# Reading a dihydroneopterin aldolase interface, one substitution at a time

The target is a bacterial dihydroneopterin aldolase, and the binder is an antibody Fv with a heavy chain (HC) and a light chain (LC). Every structure and verdict below is a model's prediction; nothing here was measured in an experiment.

Target: MAEPRSYHCGSAKMAHDGTPGGEPVNNAGRITVSRLEIDTIVGAYARERKVLQTIYLDLDIDYDFGPPAASDDLTAAVDYHHLSNQLTRYIQDQQFELLETLTVSSSAFLLEHYPSIRGLTITVHKPSALGSAEQVSASFSQSAT

Starting design: VH: DVQLQESGPSLVKPSQTLSLTCSVTGDSISGRVWSWIRKFPGNRLEYMGYVLGEGFALYNPSLKSRISITRDTSKNQYYLDLNSVTTEDTATYYCANNPLEYWGQGTLVTVSA VL: DIVLTQSPATLSVTPGNSVSLSCRASQSVTEFLHWYQQKSHESPRLLIKYISELNSGIPSRFSGSGSGTDFTLSINSVETEDFGMYFCQQGFFFPKTFGGGTKLEIK

In silico complex, binder last:
Amino acid sequence: MAEPRSYHCGSAKMAHDGTPGGEPVNNAGRITVSRLEIDTIVGAYARERKVLQTIYLDLDIDYDFGPPAASDDLTAAVDYHHLSNQLTRYIQDQQFELLETLTVSSSAFLLEHYPSIRGLTITVHKPSALGSAEQVSASFSQSAT
Amino acid sequence: DVQLQESGPSLVKPSQTLSLTCSVTGDSISGRVWSWIRKFPGNRLEYMGYVLGEGFALYNPSLKSRISITRDTSKNQYYLDLNSVTTEDTATYYCANNPLEYWGQGTLVTVSA
Amino acid sequence: DIVLTQSPATLSVTPGNSVSLSCRASQSVTEFLHWYQQKSHESPRLLIKYISELNSGIPSRFSGSGSGTDFTLSINSVETEDFGMYFCQQGFFFPKTFGGGTKLEIK
């Protein structure tokens, strides 16, 4: 009766929970990966090119929760375990000099390989970047709208 | 679904700037990654770089500071500028999305005096 | 840059027979290895993504295998429409790089 041709998404399955900014995406959800720890070569100074440093990433990943919530099937979701492992290896192998390049390139990498992502914020924290500060951070956000 | 179409001149003189447009239909360029690739005579493909829908770009180091990739979200277009061209820049130029699934039809650009 | 070495450069085959095309990477590209077909005067067509995932609309006679640095595209029972150039492409390291190609031609 209230079946396939009459109601696609948008009427009974709206699960928007107040994402700031532009127009909401139907069934929009957010996965947060907090303080992803990565040991890597990073930095522009010669000393930094030879010594591993620990950096920390915060990821906010926005995508439509409708398909994974309907099926409870990982193949319908953004697999945050796979994503975190691939991003870690990506950053370790690129050996970025600038945090700006790290955040932008990491964003492009994730958007390319996880096409269901509709919005993404990557923040990198580099605790030993400046002796007079606890850490230096760079943040980059991208959304589909 | 997503369609891409290159446009621009087919002949450019050495030392000039090669400028191409990619028009995208079927999806918004915002929040996505958009690429330029070229194919030289002899079937060698070279990835030139990308632009994010938010305007940030990353370029193949082989092109040094000669390349610029930009976009205009209001027109749903993105652009390639390649400065100081030589005959070695003669190639078929493609625009494509990432992960390089949808390609434009390609445009041959000849660099000749 | 990551070098992808494809072999053979040219492969002659009679339609109906099966073939394998090789791609070797200069270092591990993990699972980010893709295969393209390009016929004369056409744009590249994505066949296989992430080593072995068949792209939408691609015939099941195409398959991919391998890991790390050593990858294979297989075509079971080659059809006349399959003749053309084949490229592998890695997407793990920037810049993305392509192999030199294998030309598949009628024997």

Residues are numbered sequentially along each chain shown. In the starting pose, HC lies over the target's A108, L111 and V104 and the neighbouring strand residues F140 and Q142. LC covers R89, Y90, D93, Q94, F109 and H113. The chains meet around the target's E112, which LC K96 engages through a salt bridge and HC N98 and P99 touch.

## CDR-H2 and the light-chain loops L1 and L2

Problem: In the starting design, HC L52 in CDR-H2 makes apolar contact with the target's A108 and F140 and also touches Q142. Might the HC L52Y variant be expected to bind the target more poorly?

Solution: Yes, much poorer binding is predicted, so L52 stays. The model finds no trustworthy placement for Y52, so its contacts can't be read. Tyrosine's larger, more polar side chain may suit this spot less well than compact leucine.

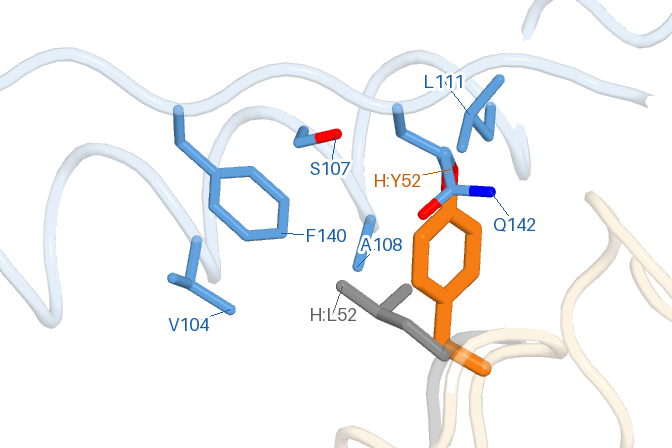
HC L52Y near the target's A108, F140 and Q142, with the old side chain in gray, the new one in orange and the target's residues in blue. These views use one predicted model apiece and draw its polar contacts as dashes; the text follows the consensus of the predictions, so the two can differ.

Problem: LC S28 sits at the rim of CDR-L1, with only slight contact to the target's R89. How is the thermodynamic favourability of binding affected by LC S28W?

Solution: It goes down, by prediction, and serine is kept. The pose is too uncertain to show what W28 does. A plausible cause is bulk: a large ring replaces a very small side chain at the edge of the interface.

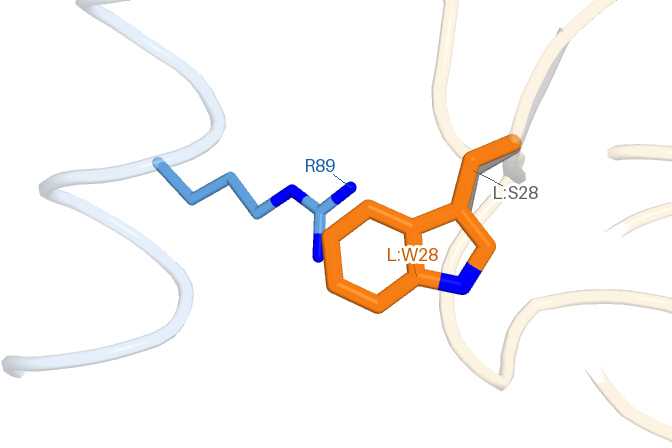
LC S28W beside the target's R89, with the variant laid onto the earlier design's pose.

Problem: LC Y50 in CDR-L2 lies against the target's H113 and hydrogen-bonds to it. LC Y50F keeps the ring but removes the hydroxyl. Is this binder a worse binder after the substitution than the best design so far?

Solution: Yes, it is predicted to bind far worse, and Y50 remains. No dependable pose is available for F50. Since the two side chains differ only by the hydroxyl, losing the hydrogen bond to H113 is the likely reason.

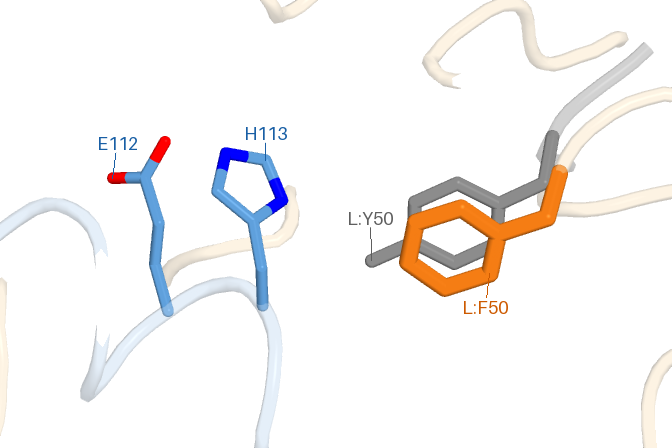
LC Y50F near the target's E112 and H113.

Problem: LC F32 in CDR-L1 packs its ring against the target's F109 and H113. What does LC F32P do to how well the binder recognises the target?

Solution: Recognition suffers in the prediction, and F32 is retained. The model can't place P32 reliably. Proline has no aromatic ring to offer F109 and H113, which probably explains the loss.

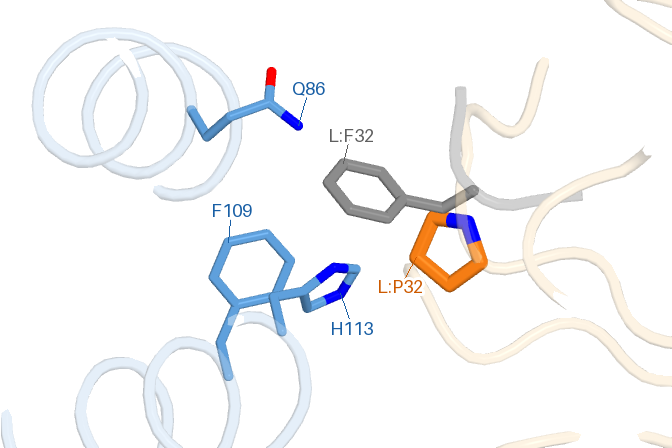
LC F32P near the target's Q86, F109 and H113.

Problem: This step combines three substitutions: HC Y50N, HC L52Y and LC F32K. HC Y50 contacts the target's A108, HC L52 reaches A108, F140 and Q142, and LC F32 rests on F109 and H113. Do they together strengthen or weaken the complex with the target?

Solution: They weaken it greatly, according to the model, and none is carried forward. None of the three new residues has a dependable placement. HC L52Y is already predicted to be costly alone, but this step can't divide the blame among the three.

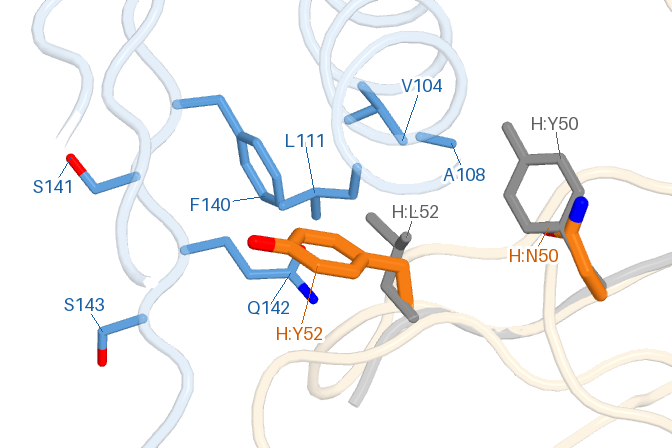
HC L52Y and HC Y50N near the target's A108, F140 and Q142, with the variant laid onto the earlier design's pose.

## CDR-L3, CDR-H2 and CDR-H3

Problem: LC G91 in CDR-L3 has only marginal contact with the target's H113. Does LC G91A improve binding, or is it a liability?

Solution: It improves predicted binding, and A91 joins the best design so far. The backbone of A91 now hydrogen-bonds to H113. That added bond may account for the gain, with the small methyl group causing no evident trouble.

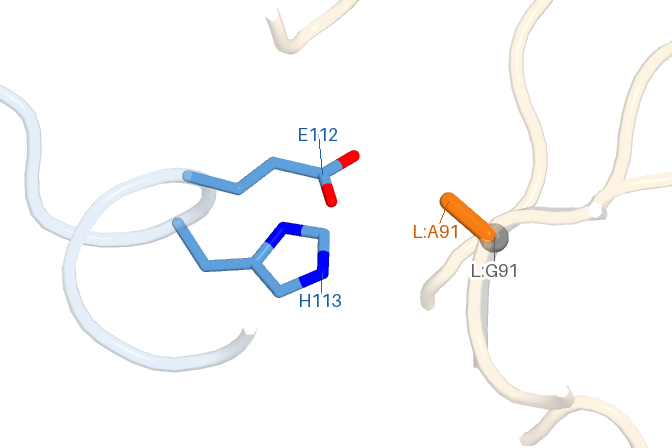
LC G91A near the target's E112 and H113.

Problem: HC F56 in CDR-H2 packs against the target's V104 and F140. Might the HC F56Y variant be expected to bind the target more poorly?

Solution: Yes, far poorer binding is expected, so F56 stays. Y56 has no reliable pose. The change adds just one hydroxyl, so the likely problem is a polar group placed in apolar surroundings.

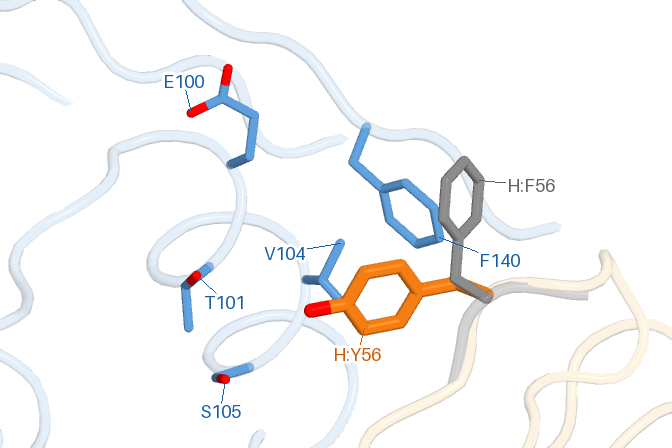
HC F56Y near the target's V104 and F140, with the variant laid onto the earlier design's pose.

Problem: HC N98 in CDR-H3 touches the target's E112. How is the thermodynamic favourability of binding affected by HC N98Q?

Solution: It is essentially unaffected in the prediction, and N98 is kept for now. Q98 still contacts E112. Both side chains end in an uncharged amide, which fits the similar result.

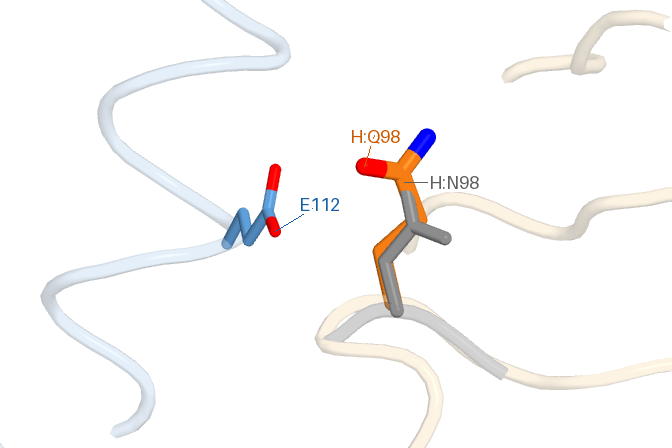
HC N98Q beside the target's E112, with the old binder laid onto the new pose.

Problem: HC Y50 in CDR-H2 lies against the target's A108. Is the binder worse after HC Y50N, made alone, than the best design so far?

Solution: Yes, it is predicted to bind far worse, and Y50 remains. The placement of N50 is not trustworthy. Asparagine is smaller, more polar and lacks an aromatic ring, so it probably covers A108 less well.

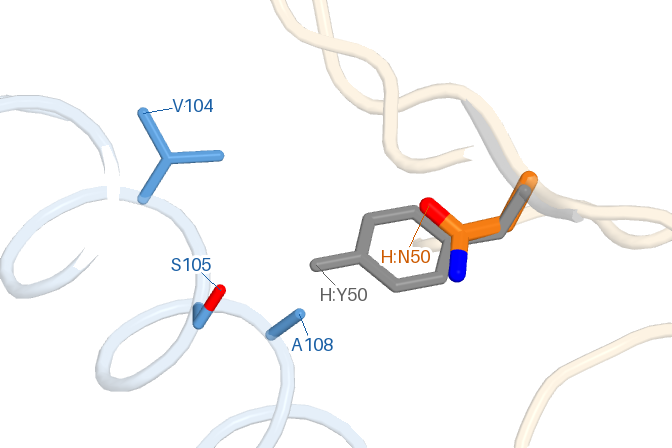
HC Y50N near the target's V104, S105 and A108, with the variant laid onto the earlier design's pose.

Problem: Another step joins HC L52P, HC G53N and LC F92Y. HC L52 now contacts the target's A108 and F140, while HC G53 only grazes Q142. LC F92 packs on R89, Y90, D93 and F109, and its backbone hydrogen-bonds to Q94. What happens to recognition of the target?

Solution: Recognition looks about the same by prediction, and all three are set aside. The pose shifts. HC P52 and N53 make only light contact, and HC V33 and E54 lose theirs. LC Y92 gains a hydrogen bond to D93, and LC E31 forms a salt bridge with R89. Gains and losses may offset each other, but the individual effects can't be separated.

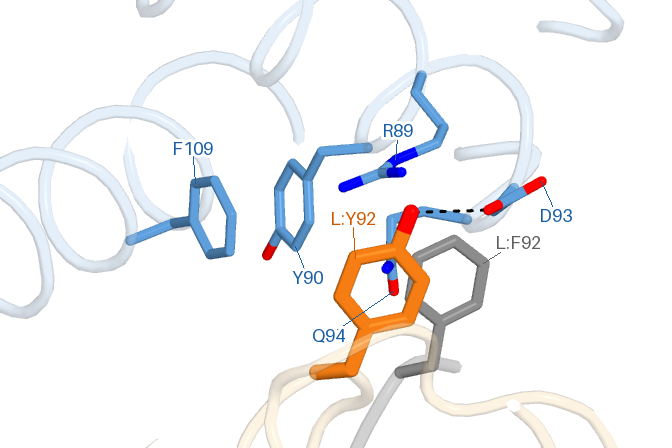
LC F92Y near the target's R89, Y90, D93, Q94 and F109.

## CDR-L3, CDR-L1 and the heavy-chain centre

Problem: LC F93 in CDR-L3 packs on the target's D93. Does LC F93L strengthen or weaken the complex with the target?

Solution: It strengthens it by a large margin in the model, and L93 is carried forward. L93 touches Y90 as well as D93. Elsewhere, LC T30 gains a hydrogen bond to Q86, and a backbone hydrogen bond to Q94 passes from LC F92 to F94. HC V33 loses contact with L111. Leucine's smaller apolar side chain may fit better here, though these contacts don't fully explain so large a gain.

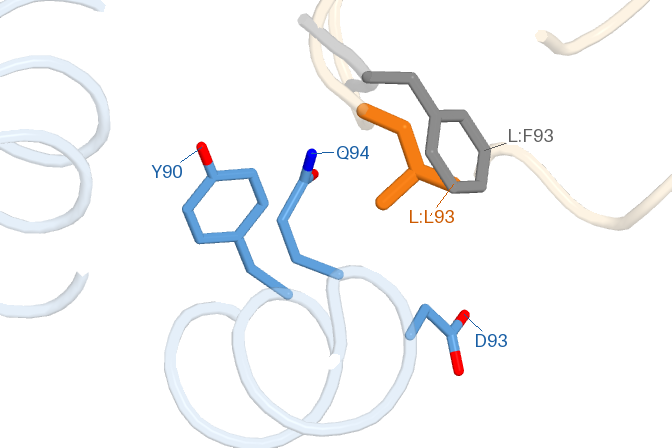
LC F93L near the target's Y90, D93 and Q94.

Problem: LC F32 now contacts the target's Q86, F109 and H113. Does LC F32S improve binding, or is it a liability?

Solution: It's a marked liability in the prediction, and F32 stays. S32 can't be placed with confidence. Serine is small and polar, so the loss of the aromatic contact surface is the probable cause.

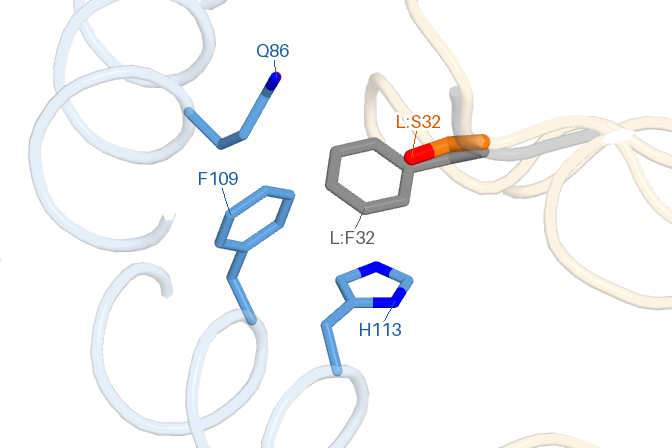
LC F32S near the target's Q86, F109 and H113, with the variant laid onto the earlier design's pose.

Problem: Three HC substitutions arrive together: V33I, L52T and N98Q. V33 packs on the target's A108, L52 on A108 and F140, and N98 on E112. Might this variant be expected to bind the target more poorly?

Solution: No; it is predicted to bind better, and all three are carried forward. I33 keeps the A108 contact, T52 only skims Q142, and Q98 adds a hydrogen bond to E112. HC R32 loses a hydrogen bond to the backbone of P115 but is no longer close to the like-charged R118. The new bond to E112 may help, yet N98Q alone was neutral in an earlier background, so no single substitution earns the credit.

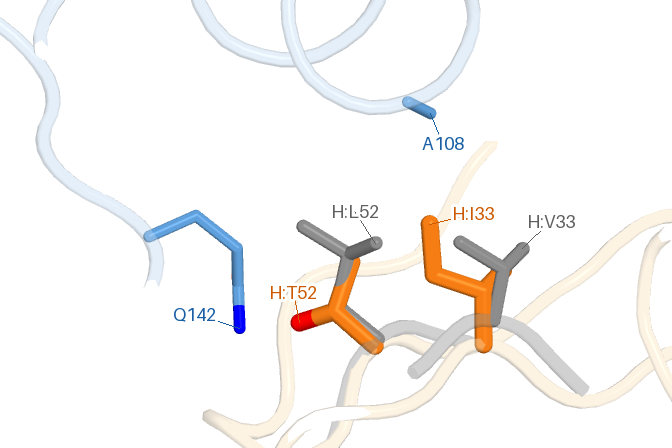
HC L52T and HC V33I near the target's A108 and Q142, with the old binder laid onto the new pose.

Problem: LC F32 still packs on the target's Q86, F109 and H113. How is the thermodynamic favourability of binding affected by LC F32D?

Solution: It goes down, the model predicts, and F32 is kept. D32 does hydrogen-bond to H113, but contact with Q86 and F109 disappears. Hydrogen bonds from LC E31 to Q86, and from LC Y50 and the A91 backbone to H113, are lost too. One new polar contact probably can't replace the aromatic packing and the neighbouring bonds.

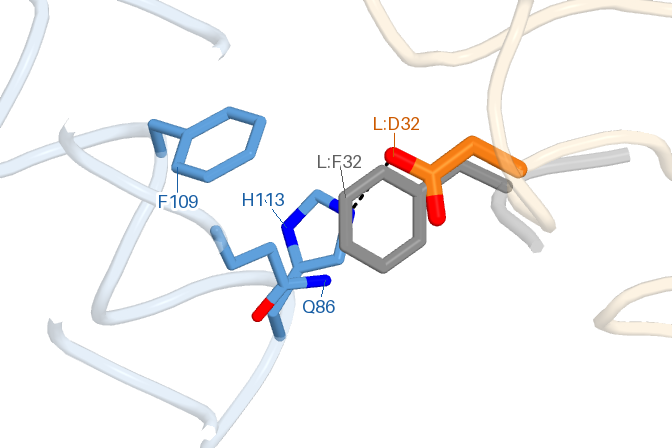
LC F32D near the target's Q86, F109 and H113.

## The whole interface

The overall best design carries HC V33I, L52T and N98Q with LC G91A and F93L. It is predicted to bind far better than the starting design, in a confidently modelled pose.

Final design: VH: DVQLQESGPSLVKPSQTLSLTCSVTGDSISGRIWSWIRKFPGNRLEYMGYVTGEGFALYNPSLKSRISITRDTSKNQYYLDLNSVTTEDTATYYCANQPLEYWGQGTLVTVSA VL: DIVLTQSPATLSVTPGNSVSLSCRASQSVTEFLHWYQQKSHESPRLLIKYISELNSGIPSRFSGSGSGTDFTLSINSVETEDFGMYFCQQAFLFPKTFGGGTKLEIK

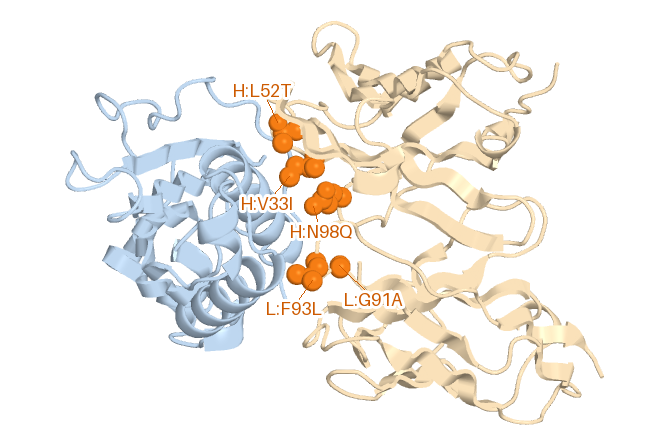
The whole final complex, with the target in pale blue, the binder in pale orange and the side chains that differ from the start as orange spheres.

## What this target wants from a binder

The predictions favor an aromatic clamp from both chains. At LC 32, phenylalanine suits F109 and H113; proline, serine and aspartate all fall short, as does lysine within a combination. LC 50 wants tyrosine, hydroxyl included, to hydrogen-bond with H113.

On HC, position 50 favors tyrosine against A108, and position 56 favors phenylalanine, without a hydroxyl, against V104 and F140. Position 52 should avoid tyrosine. Leucine works there, and threonine and proline are tolerated within combinations, though neither was tested alone.

In CDR-L3, alanine is preferred to glycine at 91, and leucine to phenylalanine at 93. Phenylalanine at 92 makes broad contacts, while tyrosine there is tested only in a neutral combination. Near the acidic E112, LC K96 supplies a matching charge, and HC 98 accepts asparagine or glutamine. At the rim, LC 28 is better left small than filled with tryptophan.